# Nanobody designs against an anti-sigma factor from Actinomycetes

Target, the anti-sigma factor (possibly a single domain of it): MSDDITGGPDADADETHGTDEIDGVSIELSNDEALVLFEWLAHRDEAGDLPLEDAAEQRVLSDIHAGLEIALEDALSPEYAELLAAARKNVRDAPQ

Starting nanobody (both chains numbered sequentially, with no antibody numbering scheme): EVQLVESGGGLVQAGGSLRLSCVASGITYRLYTMAWYRQPPGNERDWVATIIPFITEYADSVKGRFTVSRDNAKNTLYLQMNSLEPEDTATYYCWDRRLKIWGQGTLVTVSS

Co-folded model of the target and the binder:
Amino acid sequence: MSDDITGGPDADADETHGTDEIDGVSIELSNDEALVLFEWLAHRDEAGDLPLEDAAEQRVLSDIHAGLEIALEDALSPEYAELLAAARKNVRDAPQ
Amino acid sequence: EVQLVESGGGLVQAGGSLRLSCVASGITYRLYTMAWYRQPPGNERDWVATIIPFITEYADSVKGRFTVSRDNAKNTLYLQMNSLEPEDTATYYCWDRRLKIWGQGTLVTVSS
């Protein structure tokens, strides 16, 4: 649930809501880091193997995954597996 | 061409159950945010349930009776409908948020 709760999300609406006064924390990831995290979250969801303790944790992970999905064009790529492998390598090998 | 195809609808008595399926075809990637909607005869299309990573959500009218789930290996979204009531009669549609596409619908009729 990301939007209106009275009738559920409109299939067509609410894709852009104002960005007035964001009160929050911003974290910057490289494209490679974002892709690695995106895939890891998808696999954890599919496996159902995270020991989440509260519904808030589920909401946070869902929001992060959704944001990454929107931000990453690579998620639609037919070359996804190759892009992911390269991203993992780049993150592992990044200088400290 | 990407298509969503619903199936599993039919005639069922009040109190009964049905399981709807929605198969996504023509894609090489996974879909993450999908939903079920329904359109009762002569009315507007209403939201039923949404599945996103880690979370499922339901309209108040179906909570506790309907369960949305998916099988990523089969690119299939499911709706398990239990304790059906005549007001659940509708054409049920599957929808994908990323692609903004609808299926063709499957008719569910619940008789008293």

Every structure and effect on binding described here was computed, not measured in an experiment.

## 1. Y32F, F54L and E57Y

Together, Y32F, F54L and E57Y were predicted to impair binding severely. In the starting nanobody, Tyr32 of CDR1 lay against the target's helical residues Phe38, His65 and Glu69. In CDR2, Phe54 nestled among target Leu41, Asp45, Gln58 and Leu61, and Glu57 formed a salt bridge with target Arg59. The edits removed a hydroxyl, an aromatic ring and a charge at once, and the complex could not be modelled reliably. The starting sequence remained the working design.

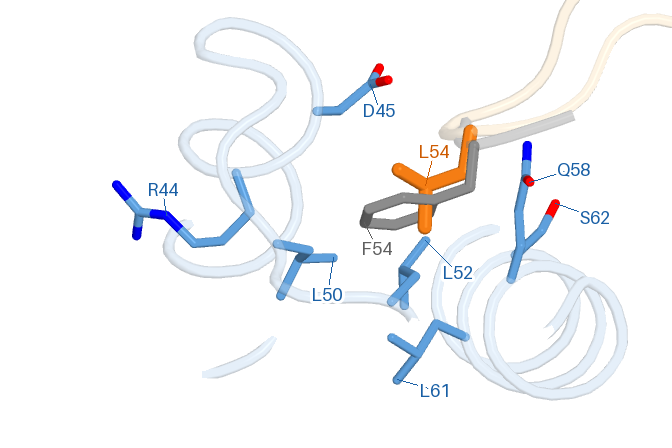
F54L beside target Asp45, Leu50, Gln58 and Leu61, with the old side chain in gray, the new one in orange and target residues in blue. The close-ups each come from a single predicted structure, whose polar contacts are dashed; the text follows the consensus of the predictions, so the two can differ.

## 2. P53K, F54W and R97D

A large predicted loss of binding followed P53K, F54W and R97D. The binder's Pro53 had rested on target Asp45 and His65, with a backbone hydrogen bond to Ser62, while Arg97 in CDR3 had no consistent partner. Lysine and tryptophan may have crowded the CDR2 site, and aspartate added negative charge against an acidic target. With no dependable model, these explanations stayed tentative, and the edits were dropped.

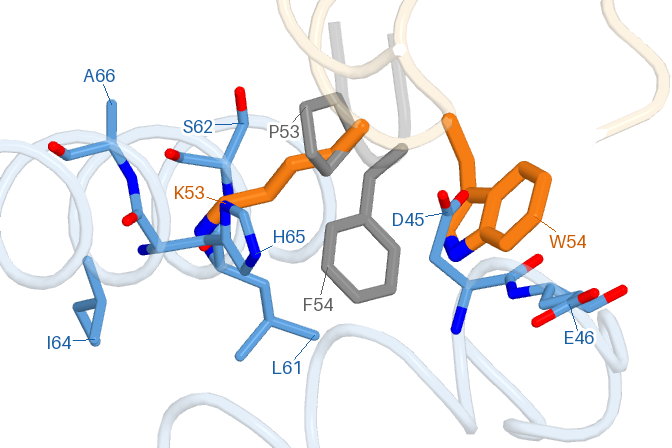
F54W and P53K laid onto the earlier design's pose, near target Asp45, Leu61, Ser62 and His65.

## 3. R98H

R98H alone was predicted to impair binding. Arg98 in CDR3 had touched target Glu69 and Leu76, forming both a salt bridge with Glu69 and a hydrogen bond to its backbone. Histidine is shorter and mostly uncharged, so it probably could not replace arginine's reach and polar bonding. Its placement was uncertain, and arginine stayed.

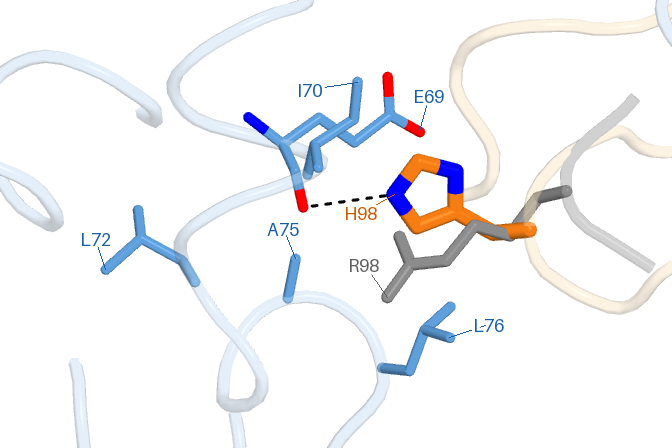
R98H with target Glu69, Ile70, Leu72 and Leu76.

## 4. R30G and Y32W

The pair R30G and Y32W was predicted to impair binding greatly. Arg30 in CDR1 had made salt bridges with target Glu39 and Glu46, which glycine cannot do. Tryptophan also put a larger ring where Tyr32 had fitted against target Phe38, His65 and Glu69. No trustworthy arrangement emerged to distinguish lost charge from added bulk, and neither edit was kept.

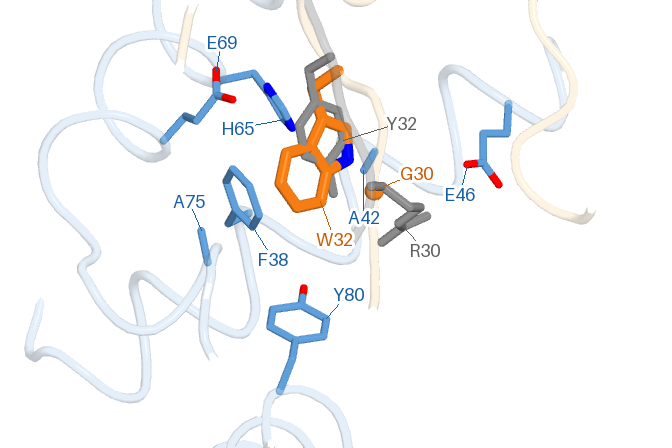
Y32W and R30G near target Phe38, Glu46, His65 and Glu69.

## 5. Y29F and P53I

With Y29F and P53I, binding was predicted to improve. Phe29 in CDR1 lay on target Leu76, as tyrosine had. Ile53 preserved proline's contacts with target Asp45 and His65 and the backbone hydrogen bond to Ser62, and also reached Leu41. The binder's Phe54 gained target Leu50.

Fuller hydrophobic packing may have outweighed the loss of the salt bridges from binder Arg30 to target Glu39 and from binder Arg98 to target Glu69. Both edits entered the working design.

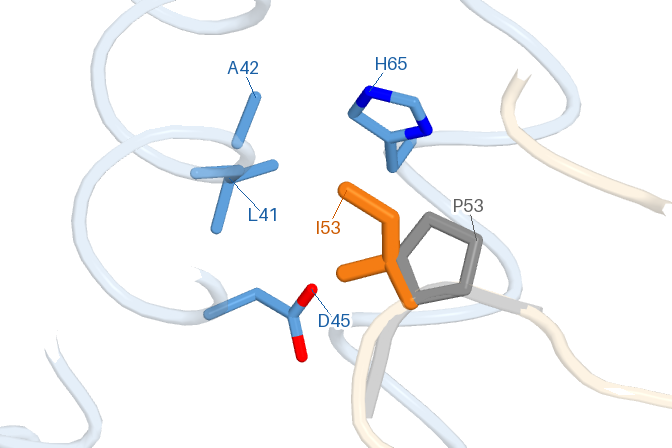
P53I among target Leu41, Ala42, Asp45 and His65.

## 6. Y32D, E57A and R98E

Combining Y32D, E57A and R98E was predicted to impair binding sharply. The binder's Tyr32 had covered target Phe38, Ala42, His65 and Glu69, and Arg98 had hydrogen-bonded to the Glu69 backbone and touched Leu76. Binder Glu57 had only grazed target Arg59. Placing acids at two positions beside Glu69 plausibly caused repulsion, although the modelled complex was too uncertain to show it. The working design was unchanged.

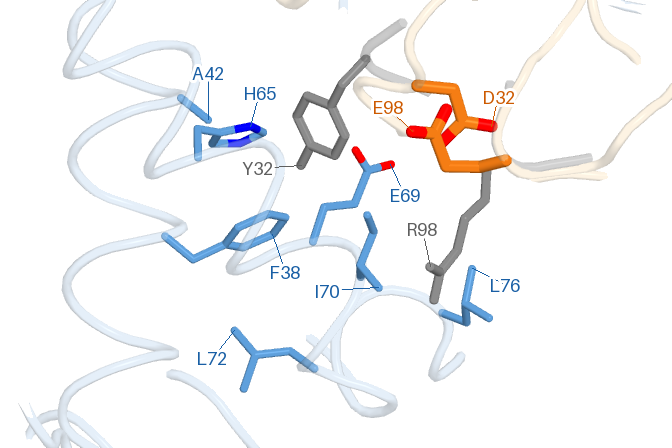
R98E and Y32D laid onto the earlier design's pose, near target Phe38, His65, Glu69 and Leu76.

## 7. I55D and E57D

Predicted binding fell steeply with I55D and E57D. Ile55 in CDR2 had lain along the target helix at Gln58, Arg59 and Ser62, whereas Asp55 only brushed Gln58. Asp57 traded glutamate's faint contact with target Arg59 for an equally faint one with Ile5. The binder shifted, and its Arg98 regained the salt bridge with target Glu69. Losing isoleucine's nonpolar surface seemed a likely cost, and the pair was discarded.

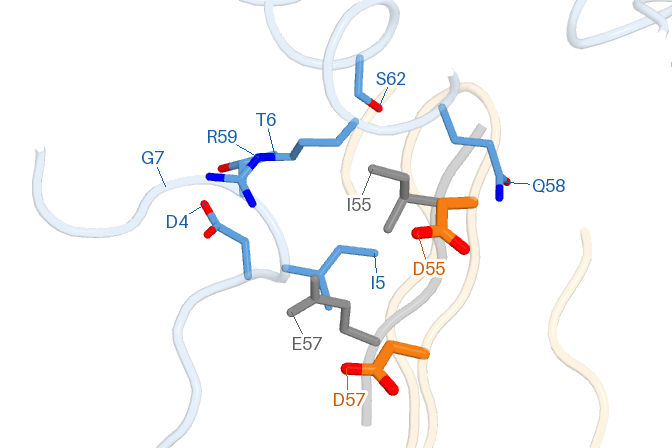
I55D and E57D with target Ile5, Gln58, Arg59 and Ser62.

## 8. E57I

On its own, E57I was predicted to impair binding. The binder's Glu57 had been at the edge of contact with target Arg59, and isoleucine found no lasting partner. An acid here may attract Arg59 even without a close salt bridge, which a hydrocarbon side chain cannot do. Glutamate was retained.

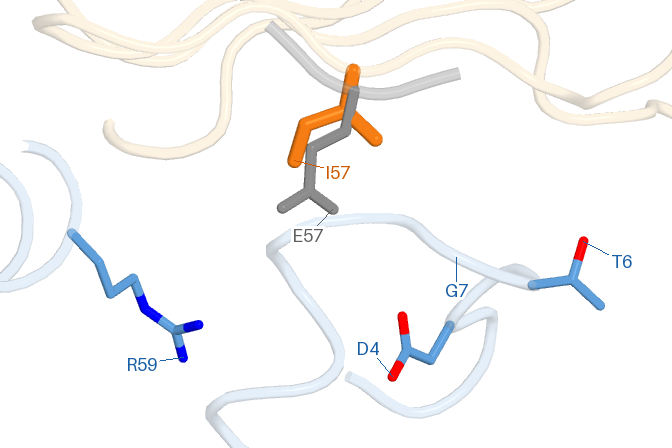
E57I near target Asp4, Thr6, Gly7 and Arg59.

## 9. Y32Q

The single edit Y32Q was predicted to impair binding heavily. Where tyrosine had spanned target Phe38, Ala42, His65 and Glu69, glutamine merely skimmed Glu69 and Leu76. The binder moved, and its Phe29 left target Leu76. Binder Leu31 met target Phe38, and binder Arg30 gained contacts with target Glu39 and Glu46, but these did not compensate. Tyrosine's flat ring appeared to help seat CDR1, and it stayed in the working design.

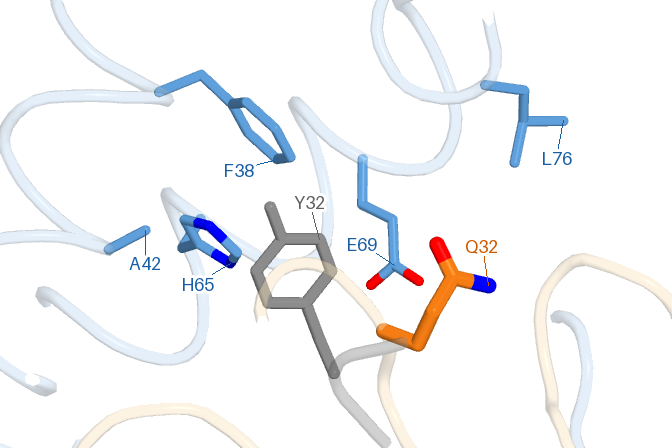
Y32Q with target Phe38, Ala42, His65, Glu69 and Leu76.

## 10. T28D, F54S and I55L

A design carrying T28D, F54S and I55L was predicted to bind far more weakly. The binder's Thr28 had only marginal contact with target Leu76 and Pro78. Its Phe54, however, had filled a site lined by target Leu41, Arg44, Asp45, Leu50 and Leu61, next to where Ile55 met Gln58, Arg59 and Ser62. Serine would leave much of that site empty, a plausible but unisolated cause. No reliable structure was obtained, and the edits were set aside.

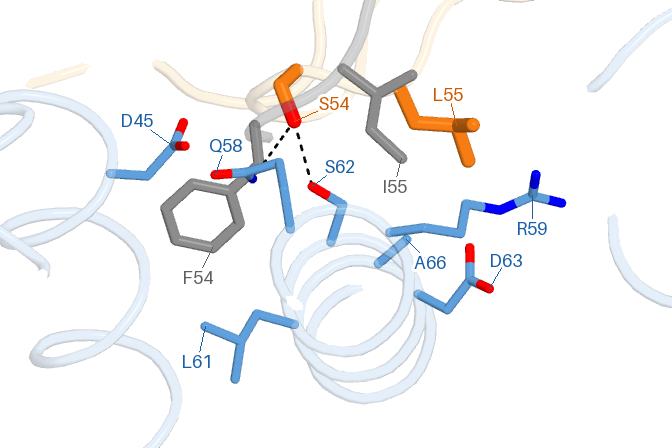
F54S and I55L near target Asp45, Gln58, Arg59, Leu61 and Ser62.

## 11. T33S and E57D

T33S with E57D was predicted to impair binding. Thr33 in CDR1 had lightly touched target Glu69, as the binder's Glu57 had target Arg59. Neither smaller replacement held a consistent contact, although binder Arg30 recovered its salt bridge with target Glu39. In this pose, trimming the side chains may have cost weak peripheral interactions. The working design stood.

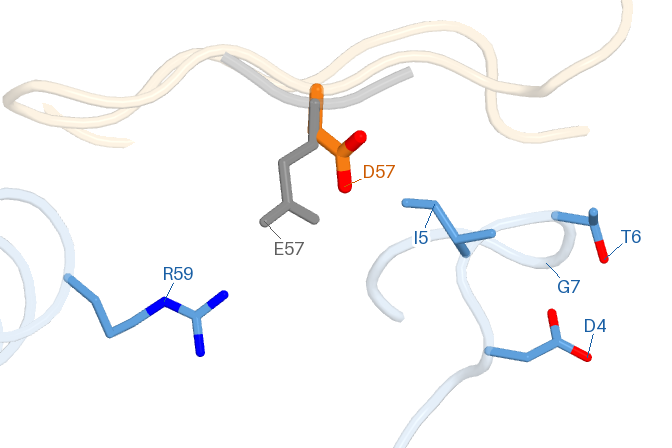
E57D beside target Asp4, Ile5, Thr6 and Arg59.

## 12. F29Y and I53L

The edits F29Y and I53L were predicted to impair binding substantially. The binder's Phe29 had contacted target Leu76, and Ile53 had fitted against target Leu41, Asp45 and His65. The new complex could not be placed with confidence. Since Tyr29 had been accommodated in the starting design, leucine's different branching was the likelier problem, though it was not tested alone. Neither edit was carried forward.

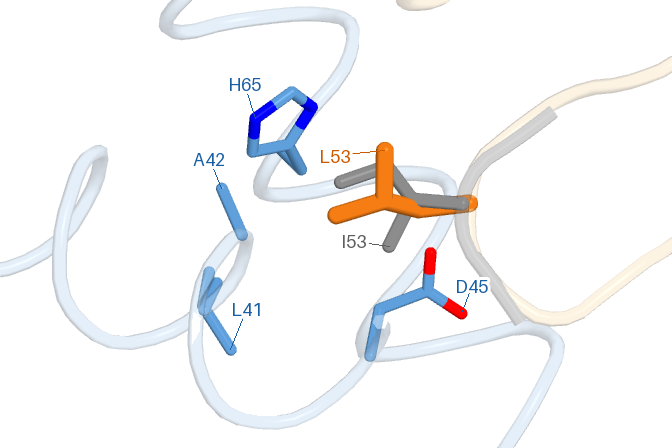
I53L among target Leu41, Ala42, Asp45 and His65.

## 13. T28G and Y32T

For T28G and Y32T, the prediction was a major loss of binding. Gly28 only brushed target Tyr80, in place of threonine's slight contacts with Leu76 and Pro78. Thr32 touched target His65 and hydrogen-bonded to Glu69, but no longer reached Phe38 or Ala42. Binder Arg30 gained a salt bridge with target Glu39, and binder Ile53 pressed against target Ser62. As with Y32Q, added contacts apparently could not replace the aromatic ring, and the edits were dropped.

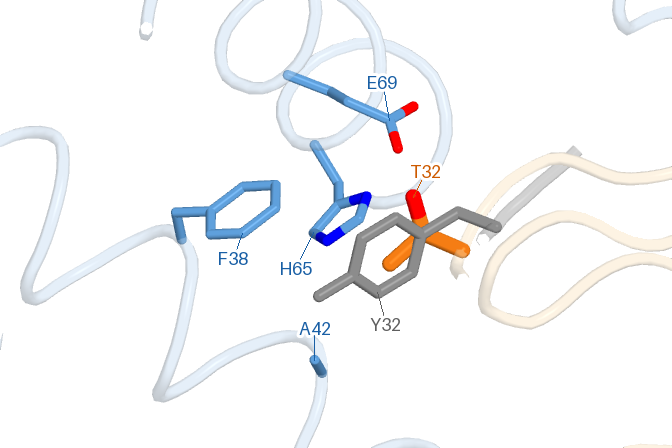
Y32T with target Phe38, Ala42, His65 and Glu69.

## 14. I53L and I55N

Making I53L and I55N together was predicted to impair binding severely. Leu53 kept isoleucine's interactions with target Asp45, His65 and Ser62 but touched Ala42 instead of Leu41. Asn55 lost target Gln58 and only grazed Arg59 and Ser62. The binder's Phe54 gained a backbone hydrogen bond to target Gln58 and contact with Ser62, while framework Arg70 lost its salt bridge with target Asp45. Poorer nonpolar packing in CDR2 was a reasonable explanation, and both isoleucines stayed.

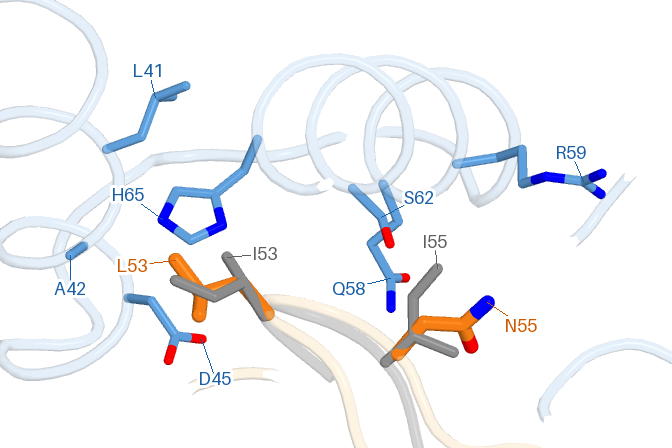
I53L and I55N with target Leu41, Ala42, Asp45, Arg59, Ser62 and His65.

## 15. I52Y, T56I and E57D

The CDR2 edits I52Y, T56I and E57D were predicted to improve binding. Ile52 had scarcely reached target Ser62, whereas the larger Tyr52 rested on Ala66. Position 56 had no regular target contact before or after. Asp57 formed a salt bridge with target Arg59, which glutamate had only grazed. The binder settled differently, gaining a hydrogen bond from its Thr33 to target Glu69 and losing the salt bridge from its Arg70 to target Asp45.

E57D had made no such bridge in designs 7 and 11, so its role probably depended on the neighbouring edits and the new pose. All three joined the working design.

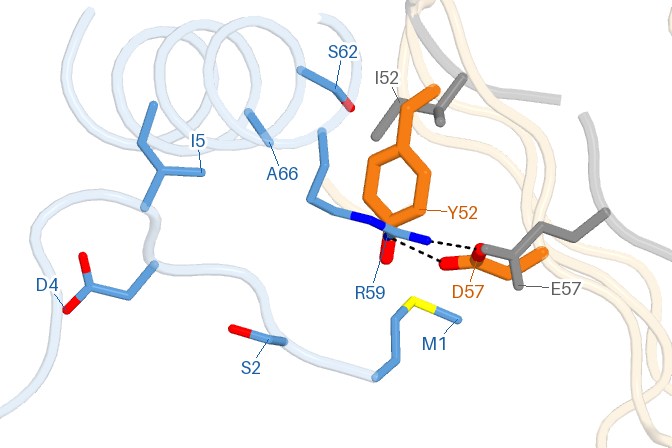
I52Y and E57D near target Ile5, Arg59, Ser62 and Ala66.

## 16. I55L, R98Y and L99M

Binding was predicted to weaken with I55L, R98Y and L99M. Leu55 met the same target residues as isoleucine: Gln58, Arg59 and Ser62. In CDR3, Tyr98 still touched target Glu69 and Leu76, but lacked arginine's contact with Ile70 and its hydrogen bonds to the backbones of Glu69 and Leu72. Met99 lost leucine's light contact with target Leu76, and the pose changed. The missing hydrogen bonds were a plausible cost, and none of the edits was adopted.

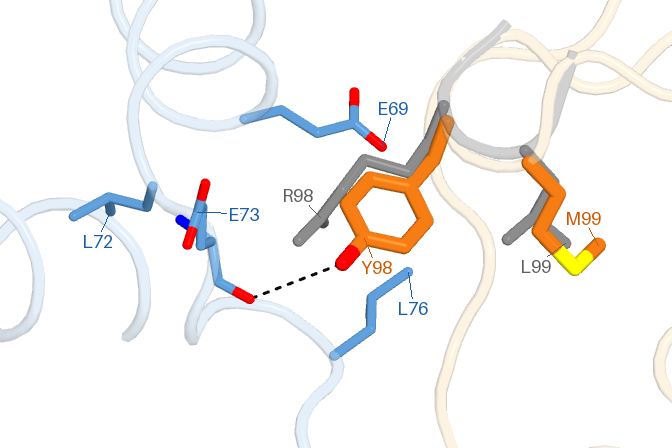
R98Y and L99M near target Glu69, Leu72, Glu73 and Leu76, with the old binder laid onto the new pose.

## 17. F29Y, I53P and D57E

Restoring starting residues through F29Y, I53P and D57E was predicted to impair binding. Tyr29 still lay on target Leu76. Pro53 retained target His65 and the backbone hydrogen bond to Ser62 but lost Leu41 and Asp45, and Glu57 failed to hold aspartate's salt bridge with target Arg59. As the binder shifted, its Thr33, Phe54 and Arg97 lost interactions with target Glu69, Arg44 and Ile70, respectively. The contacts pointed more to CDR2 than to position 29, and the working design was left as it was.

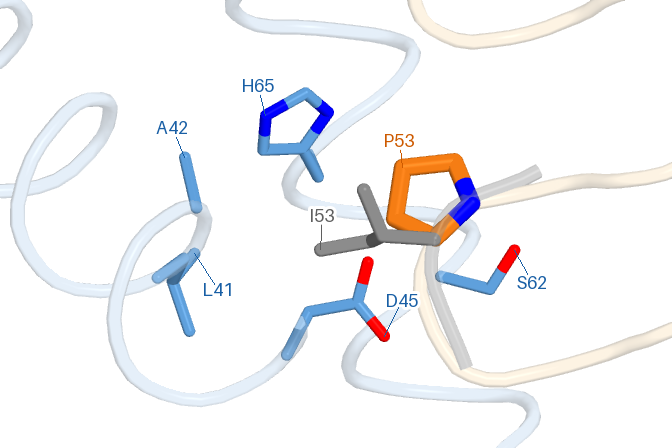
I53P with target Leu41, Asp45, Ser62 and His65.

## 18. T33S

By itself, T33S was predicted to improve binding. Serine kept threonine's hydrogen bonds to target Glu69, including the backbone one, despite lacking its methyl group. Framework Trp47 gained contact with Pro9 in a target loop, while binder Phe54 lost target Leu41. These small changes did not clearly explain the gain. Unlike in design 11, position 33 was already hydrogen-bonded to Glu69 when the edit was made. Ser33 became part of the working design.

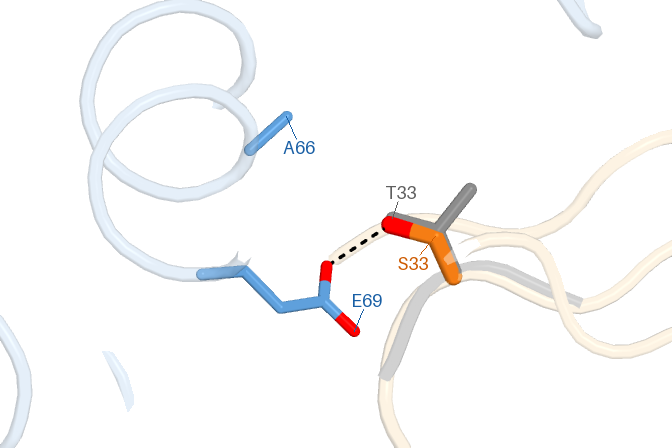
T33S beside target Ala66 and Glu69, with the old binder laid onto the new pose.

## 19. F54W, W95N and R98Y

Taken together, F54W, W95N and R98Y were predicted to impair binding greatly. Trp54 kept phenylalanine's contacts and added target Leu41 and Leu52. Position 95 had no stable target contact with either residue. Tyr98 lost arginine's hydrogen bond to the backbone of target Glu69 and its contact with Leu76.

The binder moved, bringing its Leu31 against target Phe38 and Tyr80 and its Ile53 against target Ser62. However, binder Phe29 left target Leu76, and binder Tyr32 left target Phe38 and Ala42. The extra contacts may have come at the expense of the CDR1 and CDR3 fit, and the edits were not kept.

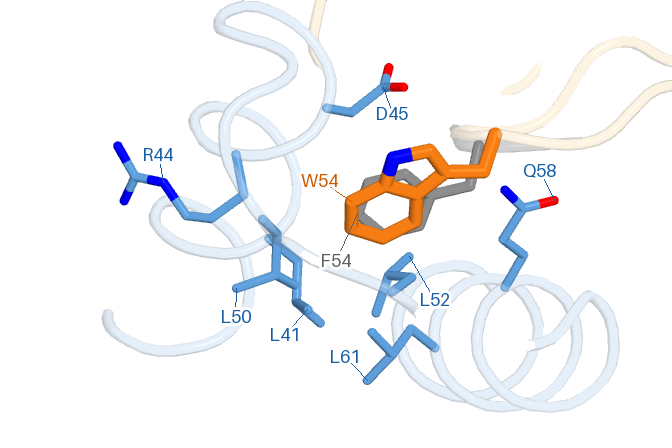
F54W among target Leu41, Arg44, Asp45, Leu50, Leu52 and Leu61.

## The final design

Design 18 was the best overall, carrying Y29F, T33S, I52Y, P53I, T56I and E57D. Its interface was modelled with confidence, and it was predicted to bind far better than the starting nanobody.

Final sequence: EVQLVESGGGLVQAGGSLRLSCVASGITFRLYSMAWYRQPPGNERDWVATIYIFIIDYADSVKGRFTVSRDNAKNTLYLQMNSLEPEDTATYYCWDRRLKIWGQGTLVTVSS

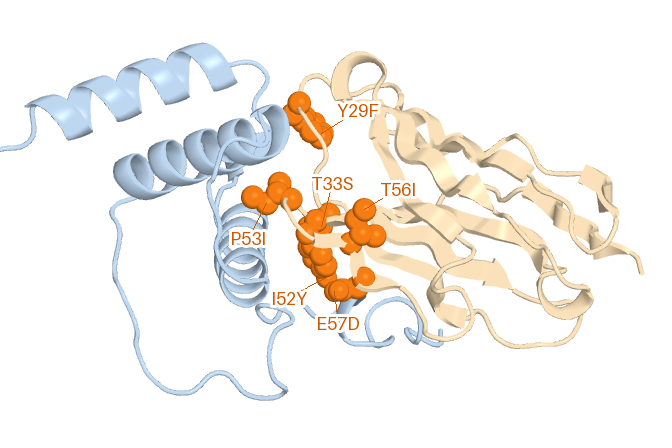
The whole final complex, with the target in pale blue, the binder in pale orange and side chains that differ from the start as orange spheres.

## What the predictions favored

The predictions favored close aromatic and hydrophobic packing against the target's helices. In CDR1, that meant Tyr32 across target Phe38, Ala42, His65 and Glu69, with Phe29 on target Leu76. In CDR2, it meant Ile53 against target Leu41, Asp45 and His65, Phe54 reaching target Leu50 and Leu61, and Ile55 along target Gln58, Arg59 and Ser62. Binder Tyr52 extended this surface to target Ala66.

Polar side chains complemented the surrounding charges. Target Glu69 took hydrogen bonds from binder Ser33, a salt bridge from binder Arg97 and a hydrogen bond to its backbone from binder Arg98. Binder Arg30 paired with target Glu46, and binder Asp57 with target Arg59. The benefit of Ser33 and Asp57 appeared to depend on the surrounding sequence and pose.

Single edits argued against glutamine at binder position 32, isoleucine at 57 and histidine at 98. Combined edits, less conclusively, argued against any other replacement tried for Tyr32, Phe54 or Arg98, leucine at 53, polar residues at 55 and new acids near target Glu69. Added contacts were not favored when they came with the loss of the CDR1 and CDR2 packing.